The target is a GntR-family transcriptional regulator from Clostridium, possibly a single domain of it: MGTLVKQSLVDQIYIQIRDDIIEQVIPWGKRLNVNELQDKFGISSTPIREALNRLQKEGLIEYKNNIGASVISIEKKDIIEIQEVALTLDCAAIRYAIENGRIDEISNELLHNIKNFQEANDEIKRSESIEEFIRVFYKYADNSRLIAMSKLIKGQQSMLRSAYRKERDGMTSIDNHINIYNAVLEKNIDSAVTSMEKEYKQATEILLNCLVHRKSSDS

The starting design is a minibinder of 69 residues: SEEKLLEKLEELAEGDAVAQLEVRGIISQVKFKDIDKVIEVLEKVIEKTKNKQIKEHAEKKLAKYKAKR

This is the structural model for those sequences.
């Protein structure tokens, strides 16, 4: 409880619920009852509703008339759309970062994340290394609006990766990211984008197969 | 420094796959001023490296430095 002074009450409630959704503590489709959340956090409804409004704007929950708030359910079309927008934003970040011309700094940070991936001993750390690799491009793109607009999609991607973590274990390769690193060294935006498109095609296929297999197991 | 980077190139020339990525990064991004020294080091890298792509890249850079001499 000693960290409430460092963050607003709404921020702390938002972070806790967001992390619970992403880590599947609160599963897809689960109804979020404001009274139950009030009891859990020991507070009034106003900061709870504000936290839920932020989660809705980030696409993690939805409101249905006469039902209230619930965690979204992700279907095949949602996976495809999330990955298409994420690819578009990542490719914009790559272009802007390379055009800004700090290639030695970019390439050194990319190499650091490739090293972390190779040294990782579990899928969580491998996934973190890939996420940090991509974040380098947003850092050097130096566009706060691009970062702000990416938050919605990054949250939904985190939900997807976490939901299928076990099924995805051992399926991640660093090869496309190495190709992106080499393209950055040559300032070759088109080659970097092509490698990112290939990565997204492979990642989307894995996620869709996980969805299909899980639905078959449930029936 | 340029001299430390040249020592690093020699050290990493026989290294693992990640070391080879670092070698490519140094060769690609650094403009070496001591032409005779960089030629000497690149020839050593070409001899030592087991990575075909690094060898080809180093050979291209070696040719460019030799043309400046």
């Amino acid at each position: 409880m000693g960290t409430l002074v460092k963050q607003s009450l709404v921020d702390q409630i938002y972070i806790q619920i967001r992390d619970d959704i992403i880590e599947q503590v609160i599963p897809w489709g689960k109804r979020l009852n404001v009274n139950e959340l009030q009891d859990k956090f020991g507070i009034s409804s106003t900061p709870i509703r504000e936290a839920l409004n932020r989660l809705q704007k980030e696409g993690l929950i939805e409101y249905k008339n006469n039902i209230g708030a619930s965690v979204i359910s992700i279907e095949k079309k949602d996976i495809i759309e999330i990955q298409e927008v994420a690819l578009t934003l990542d490719c914009a970040a790559i272009r802007y970062a390379i055009e800004n011309g700090r290639i030695d700094e970019i390439s050194n940070e990319l190499l650091h994340n490739i090293k972390n991936f190779q040294e990782a001993n579990d899928e969580i750390k491998r996934s973190e290394s890939i996420e940090e690799f991509i974040r380098v491009f947003y850092k050097y793109a130096d566009n706060s609006r691009l970062i702000a607009m990416s938050k919605l999609i990054k949250g939904q991607q985190s939900m997807l990766r976490s939901a299928y973590r076990k099924e995805r274990d051992g399926m991640t390769s660093i090869d496309n990211h190495i190709n992106i690193y080499n393209a950055v060294l040559e300032k070759n935006i088109d080659s970097a984008v092509t490698s990112m498109e290939k990565e997204y095609k492979q990642a989307t296929e894995i996620l869709l197969n996980c969805l299909v297999h899980r639905k078959s197991s449930d029936s | 420094s340029e001299e430390k980077l040249l020592e690093k190139l020699e050290e990493l020339a026989e290294g693992d796959a990640v070391a080879q990525l670092e070698v490519r990064g140094i060769i690609s991004q650094v403009k070496f001023k001591d032409i005779d020294k960089v030629i000497e080091v690149l020839e050593k890298v070409i001899e030592k490296t087991k990575n075909k792509q690094i060898k080809e890249h180093a050979e291209k850079k070696l040719a460019k430095y030799k043309a400046k001499r």

The site is a helical surface formed by the target's Ile103, Asp104, Ser107, Leu111, Ile114, Lys115, Gln118, Ile178, Tyr181, Asn182, Leu185 and Glu186. Below, residues numbered above 100 belong to the target and all others to the binder. All structures and changes in binding come from computation, not experiment. Each variant is made from, and compared with, the best design so far, called the parent.

Problem. Leu21, in the binder's second helix, packs against Leu111, Ile114, Ile178 and Tyr181 and hydrogen-bonds to Tyr181 through its backbone. What does L21F do?

Solution. Predicted affinity falls, and Leu21 stays. The variant has no reliable pose, but a rigid aromatic ring probably fits this hydrophobic patch less well than leucine.

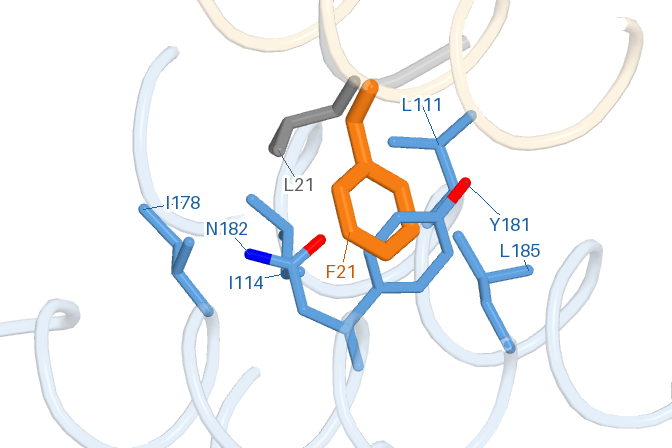
L21F laid onto the parent's pose near Leu111, Ile114, Ile178 and Tyr181, with the old side chain gray, the new one orange and target residues blue. Each close-up shows one of several predicted models, with close polar atoms joined by dashes; the text goes by what most predictions agree on, which may be fewer bonds.

Problem. Arg24, on the same helix, touches Leu185, hydrogen-bonds to Asn182 and forms a salt bridge with Glu186. How does R24H fare?

Solution. Predicted affinity rises, and this variant becomes the parent. His24 keeps the contacts with Asn182 and Leu185, although the salt bridge disappears, as does Ser28's hydrogen bond to the Leu185 backbone. A compact ring may supply the useful contacts with less flexibility to lose.

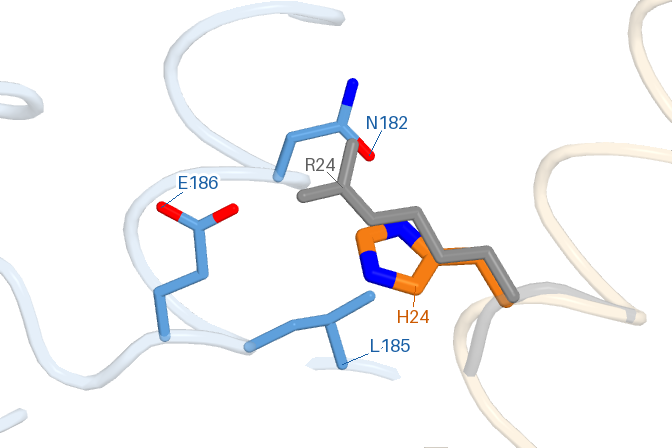
R24H beside Asn182, Leu185 and Glu186.

Problem. Leu21 still lies against Leu111, Ile114, Ile178 and Tyr181. What follows from L21K?

Solution. Predicted affinity falls sharply, and no convincing pose emerges. Burying lysine's charge among hydrophobic side chains is probably costly. The parent stands.

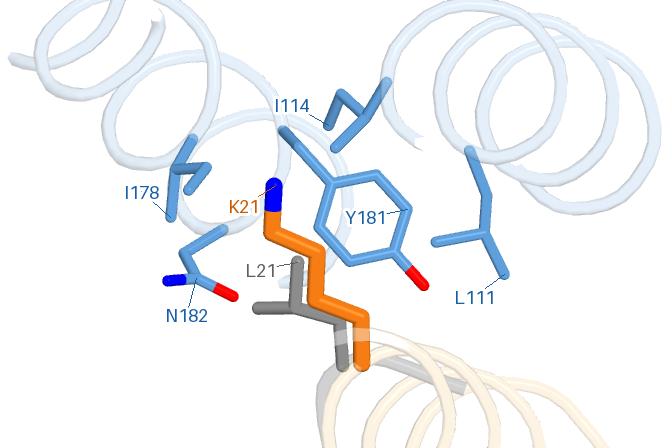
L21K laid onto the parent's pose near Leu111, Ile114, Ile178 and Tyr181.

Problem. How does the opposite charge, L21E, compare with leucine on that patch?

Solution. Again there is a large fall in predicted affinity, with no dependable pose. The patch appears to reject charge of either sign, and Leu21 remains.

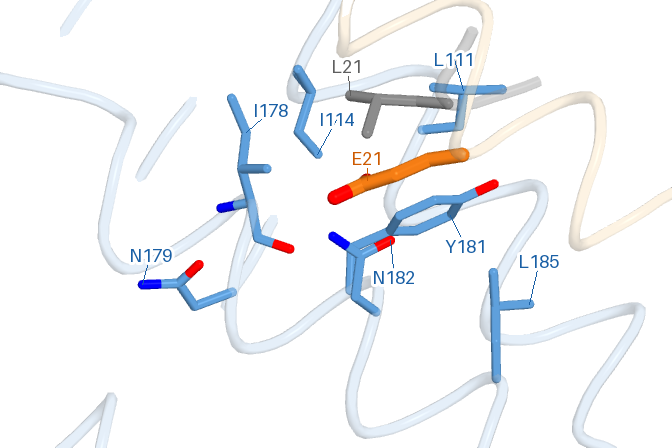
L21E laid onto the parent's pose near Leu111, Ile114, Ile178 and Tyr181.

Problem. Gly25, also in the second helix, only grazes Tyr181 and Leu185. What is the effect of G25S?

Solution. Predicted affinity falls, so glycine stays. Ser25 packs against Leu185, but Gln29 loses touch with Ile103. Even a small side chain may hinder the helix's close approach.

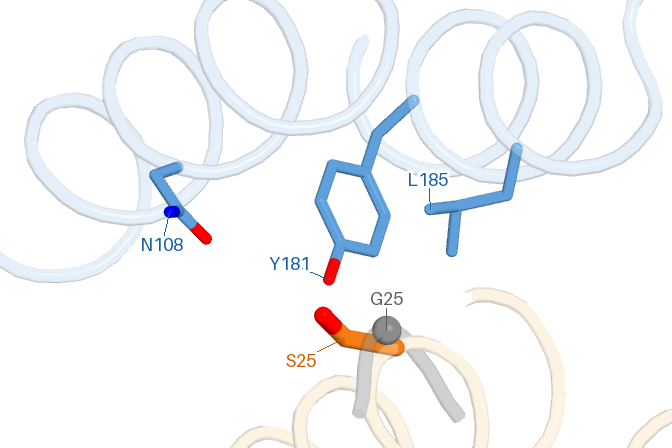
G25S near Tyr181 and Leu185.

Problem. Gln29, at the end of that helix, rests against Ile103, Asp104 and Leu185. What happens with Q29N?

Solution. The substitution raises predicted affinity and is carried forward. Asn29 gives up Ile103 and Leu185, keeps Asp104 and gains a hydrogen bond to Ser107. One methylene fewer seems to put the amide at a suitable distance from that hydroxyl.

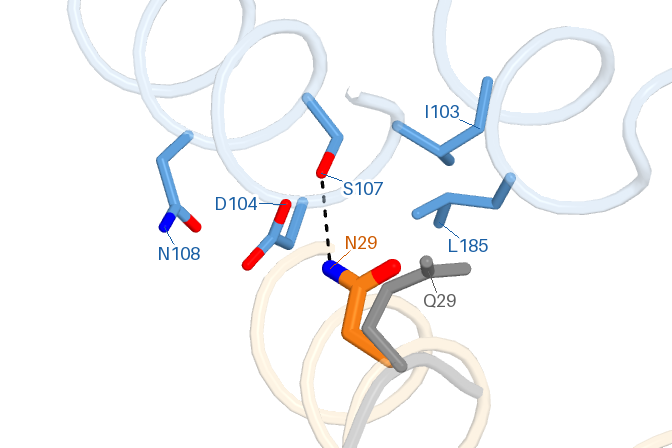
Q29N among Ile103, Asp104, Ser107 and Leu185.

Problem. Lys4, in the first helix, has no lasting target contact. In the second, Val18 touches Lys115 and Ser28 touches Leu185. What does K4E+V18I+S28A do?

Solution. Predicted affinity rises, and all three substitutions enter the parent. Glu4 makes no steady contact, while Ile18 and Ala28 keep their predecessors' partners. His24 and His57 now reach Glu186 and Gln53 reaches Asn182, though Glu22 leaves Leu111. Better nonpolar packing may contribute, but this variant cannot apportion the credit.

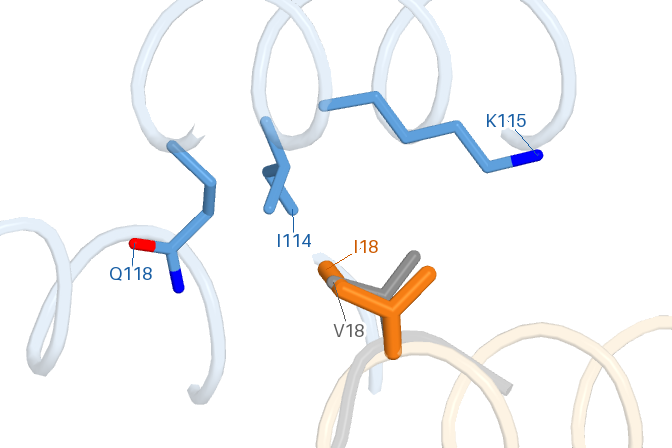
V18I beside Ile114, Lys115 and Gln118.

Problem. Glu22, in the second helix, forms a salt bridge with Lys115. How does E22V fare?

Solution. Predicted affinity falls steeply, leaving no trustworthy pose. Valine cannot pair with the lysine's charge, which is the likely cause. Glu22 is retained.

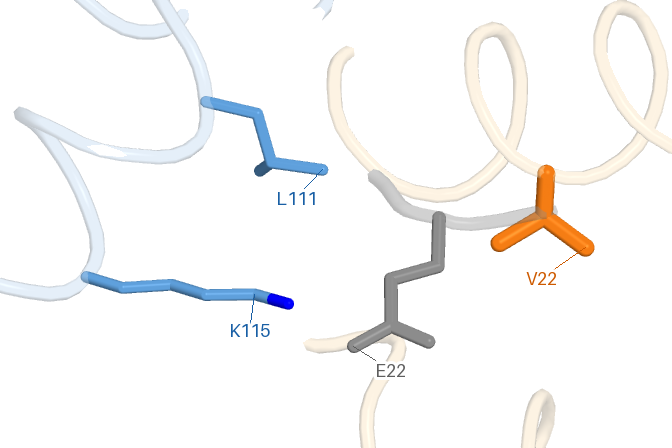
E22V laid onto the parent's pose near Leu111 and Lys115.

Problem. His24 now touches Asn182, Leu185 and Glu186, with a hydrogen bond to Asn182. What does H24R do in this setting?

Solution. It brings a large fall in predicted affinity, so histidine stays. Arg24 packs against Asn182 and Leu185 with neither hydrogen bond nor salt bridge. Ile18 gains Gln118 and Glu22 gains Leu111, but Gln53 loses Asn182 and His57 loses Glu186. The longer side chain may disturb the seating of the fourth helix, which carries those last two binder residues.

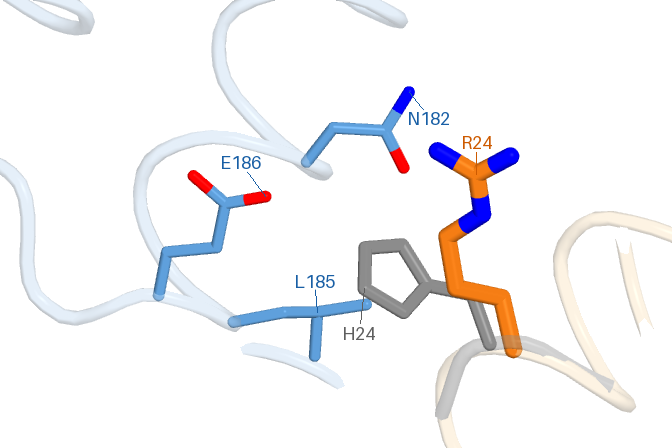
H24R beside Asn182, Leu185 and Glu186.

Problem. Ile18 packs against Lys115. What is the result of I18K?

Solution. Predicted affinity falls a long way, and the variant cannot be placed with confidence. Isoleucine, which is kept, probably suits the nonpolar stem of Lys115, whereas a second lysine would repel its tip.

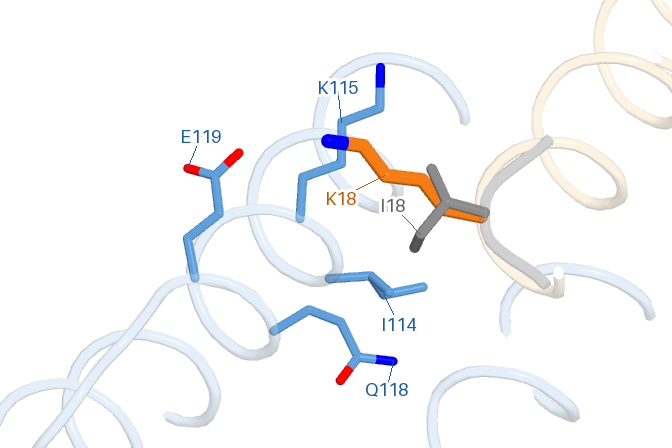
I18K laid onto the parent's pose near Ile114, Lys115, Gln118 and Glu119.

Problem. Glu22 is paired with Lys115. What happens with its neutral counterpart, E22Q?

Solution. Predicted affinity falls, and the parent is unchanged. Gln22 lies against Leu111 with no salt bridge, and the binder shifts. Ile18 picks up Leu111 and Ile114 and Gln53 picks up Asp175, while His24 loses its packing on Asn182, Leu185 and Glu186. Since glutamine has nearly glutamate's shape, the charge itself seems to hold the pose.

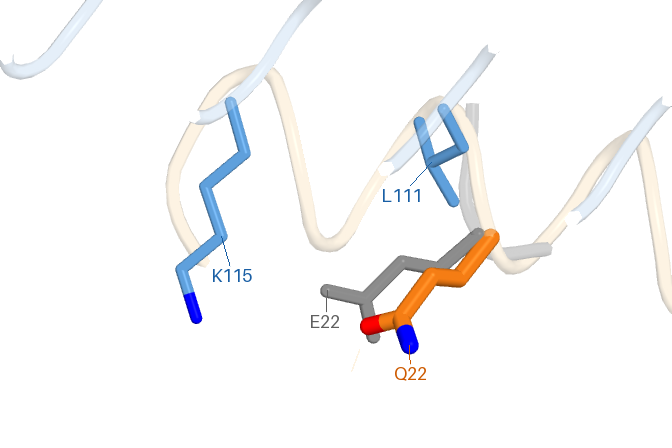
E22Q near Leu111 and Lys115.

Problem. His57, in the fourth helix, lies against Glu186. How does H57N fare?

Solution. Predicted affinity falls markedly, and His57 remains. Asn57 hydrogen-bonds to Asn179 and touches Asn182 in a shifted pose that loses the Glu22 salt bridge and His24's packing on Asn182 and Leu185. The new hydrogen bond apparently cannot pay for these losses.

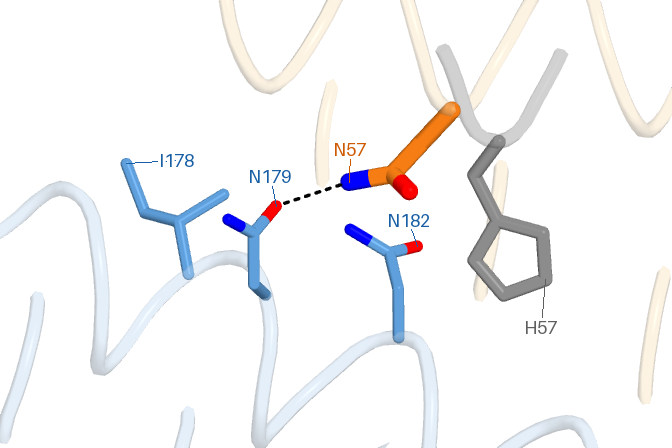
H57N near Ile178, Asn179 and Asn182, with the parent laid onto the new pose.

Problem. Asn29 touches Asp104 and hydrogen-bonds to Ser107. What does N29H do?

Solution. The model gives a steep fall in affinity and no credible pose. Histidine can form hydrogen bonds, but its ring may be too bulky to do so here. Asn29 stays.

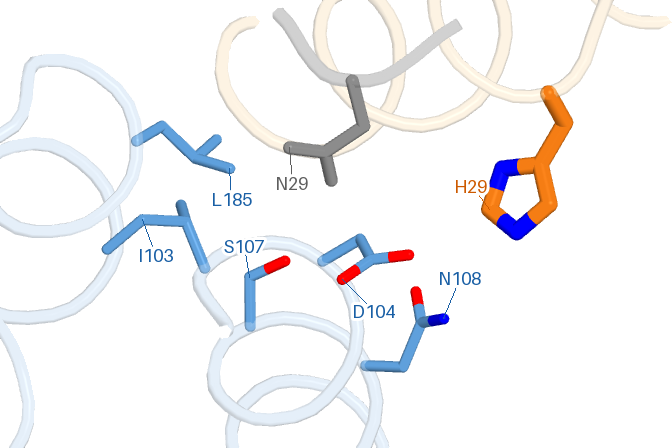
N29H laid onto the parent's pose near Asp104 and Ser107.

Problem. Glu22 bridges to Lys115, with Leu111 nearby. What is the effect of E22L?

Solution. Predicted affinity falls heavily, with no reliable pose, so glutamate is kept. As with valine, a hydrophobic side chain seems a poor exchange for the ion pair.

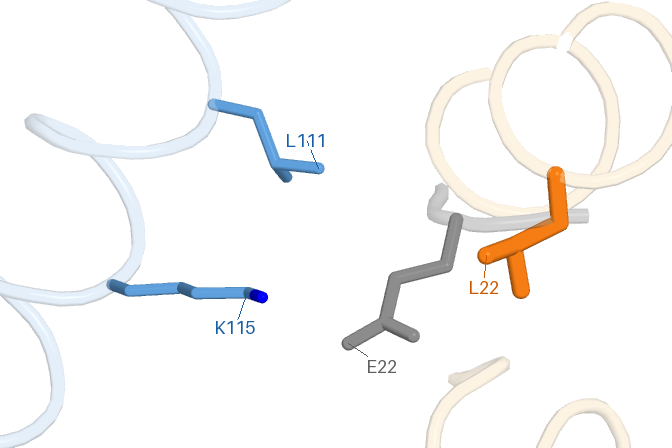
E22L laid onto the parent's pose near Leu111 and Lys115.

Problem. Ala28 packs against Leu185. What follows from A28S, which restores the starting residue?

Solution. A large fall in predicted affinity leaves alanine in place. Ser28 still touches Leu185, but His57 loses Glu186. Alanine's nonpolar surface and preference for helices may matter, though the contacts hardly explain the size of the effect. This reversal suggests that S28A contributed to the earlier triple substitution's gain.

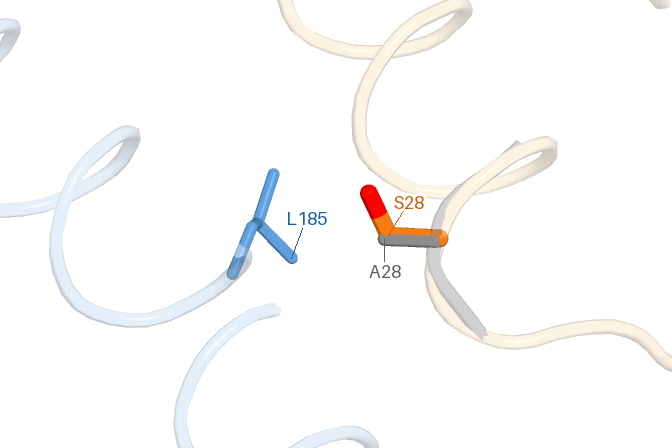
A28S beside Leu185.

Problem. Asn29 still engages Asp104 and Ser107. How does N29Q fare in the current parent?

Solution. Predicted affinity falls sharply, and the pose is uncertain. The amide is the same, so side-chain length is the likely difference. Asparagine is retained.

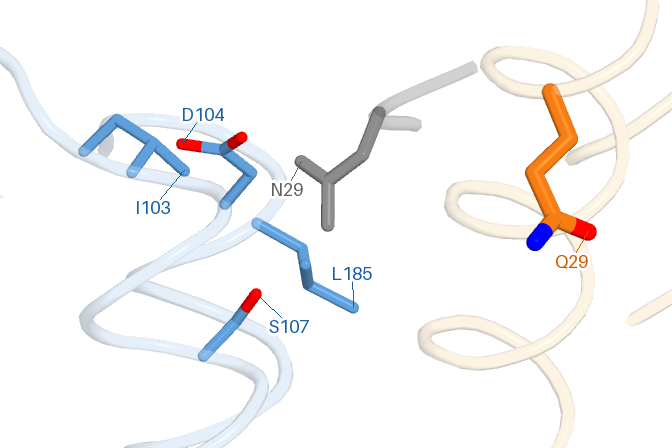
N29Q laid onto the parent's pose near Asp104 and Ser107.

Problem. Val23, in the second helix, and Val30, in the following loop, lack steady target contacts, while His57 touches Glu186. What does V23A+V30H+H57M do?

Solution. Predicted affinity falls, and none of the three is kept. Ala23 and His30 make no lasting contact, and Met57 lies against Tyr181 and Asn182 in a shifted pose. Ile18 gains Ile114, Glu22 gains Leu111 and Gln53 gains Asp175, but Leu21 loses Ile114, His24 loses its packing on Asn182 and the salt bridge breaks. The shift recalls H57N, although no single substitution can be blamed.

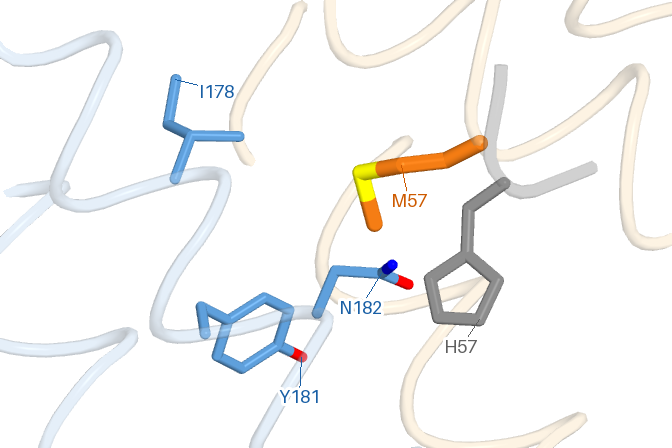
H57M near Ile178, Tyr181 and Asn182, with the parent laid onto the new pose.

Problem. Val38, in the third helix, and Lys52 and Ile54, in the fourth, have no steady target contacts. What is the result of V38S+K52E+I54L?

Solution. Predicted affinity falls greatly, and the parent stands. The new residues have no steady contacts either, so the interface offers no explanation. The binder's own fold may be disturbed.

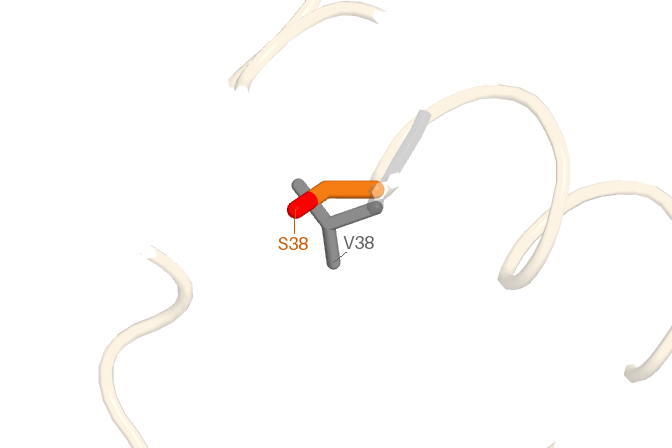
V38S, with no target residue close enough to be drawn.

The best design carries K4E+V18I+R24H+S28A+Q29N, and has a confidently modelled interface and far higher predicted affinity than the start: SEEELLEKLEELAEGDAIAQLEVHGIIANVKFKDIDKVIEVLEKVIEKTKNKQIKEHAEKKLAKYKAKR

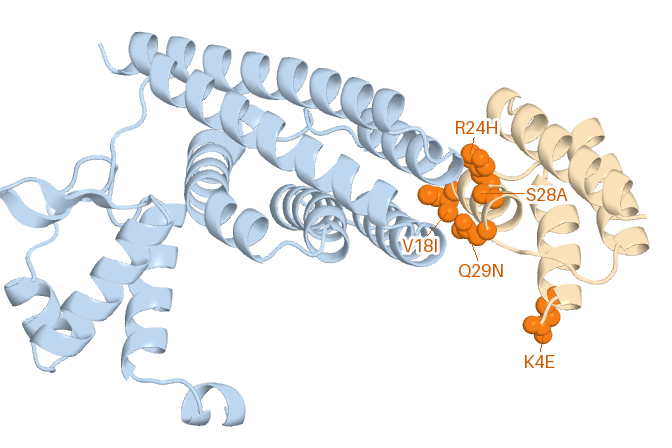
The final complex, with the target pale blue, the binder pale orange and side chains that differ from the start as orange spheres.

The predictions favor a binder whose second helix carries most of the interface. At its center, Leu21 meets the hydrophobic patch of Leu111, Ile114, Ile178 and Tyr181. Lys115 is best served by a nonpolar residue at position 18 and a negative charge at 22. Histidine suits position 24 against Asn182, Leu185 and Glu186, glycine at 25 and alanine at 28 suit the approach to Leu185, and the short amide of Asn29 suits Ser107. From the fourth helix, Gln53 touches Asn182 and hydrogen-bonds to Glu186, which His57 also contacts.

The predictions disfavor charge or phenylalanine at 21, lysine at 18, neutral residues at 22, arginine at 24, serine at 25 or 28, larger side chains at 29 and asparagine at 57. They also caution against assuming that residues away from the target can be changed freely.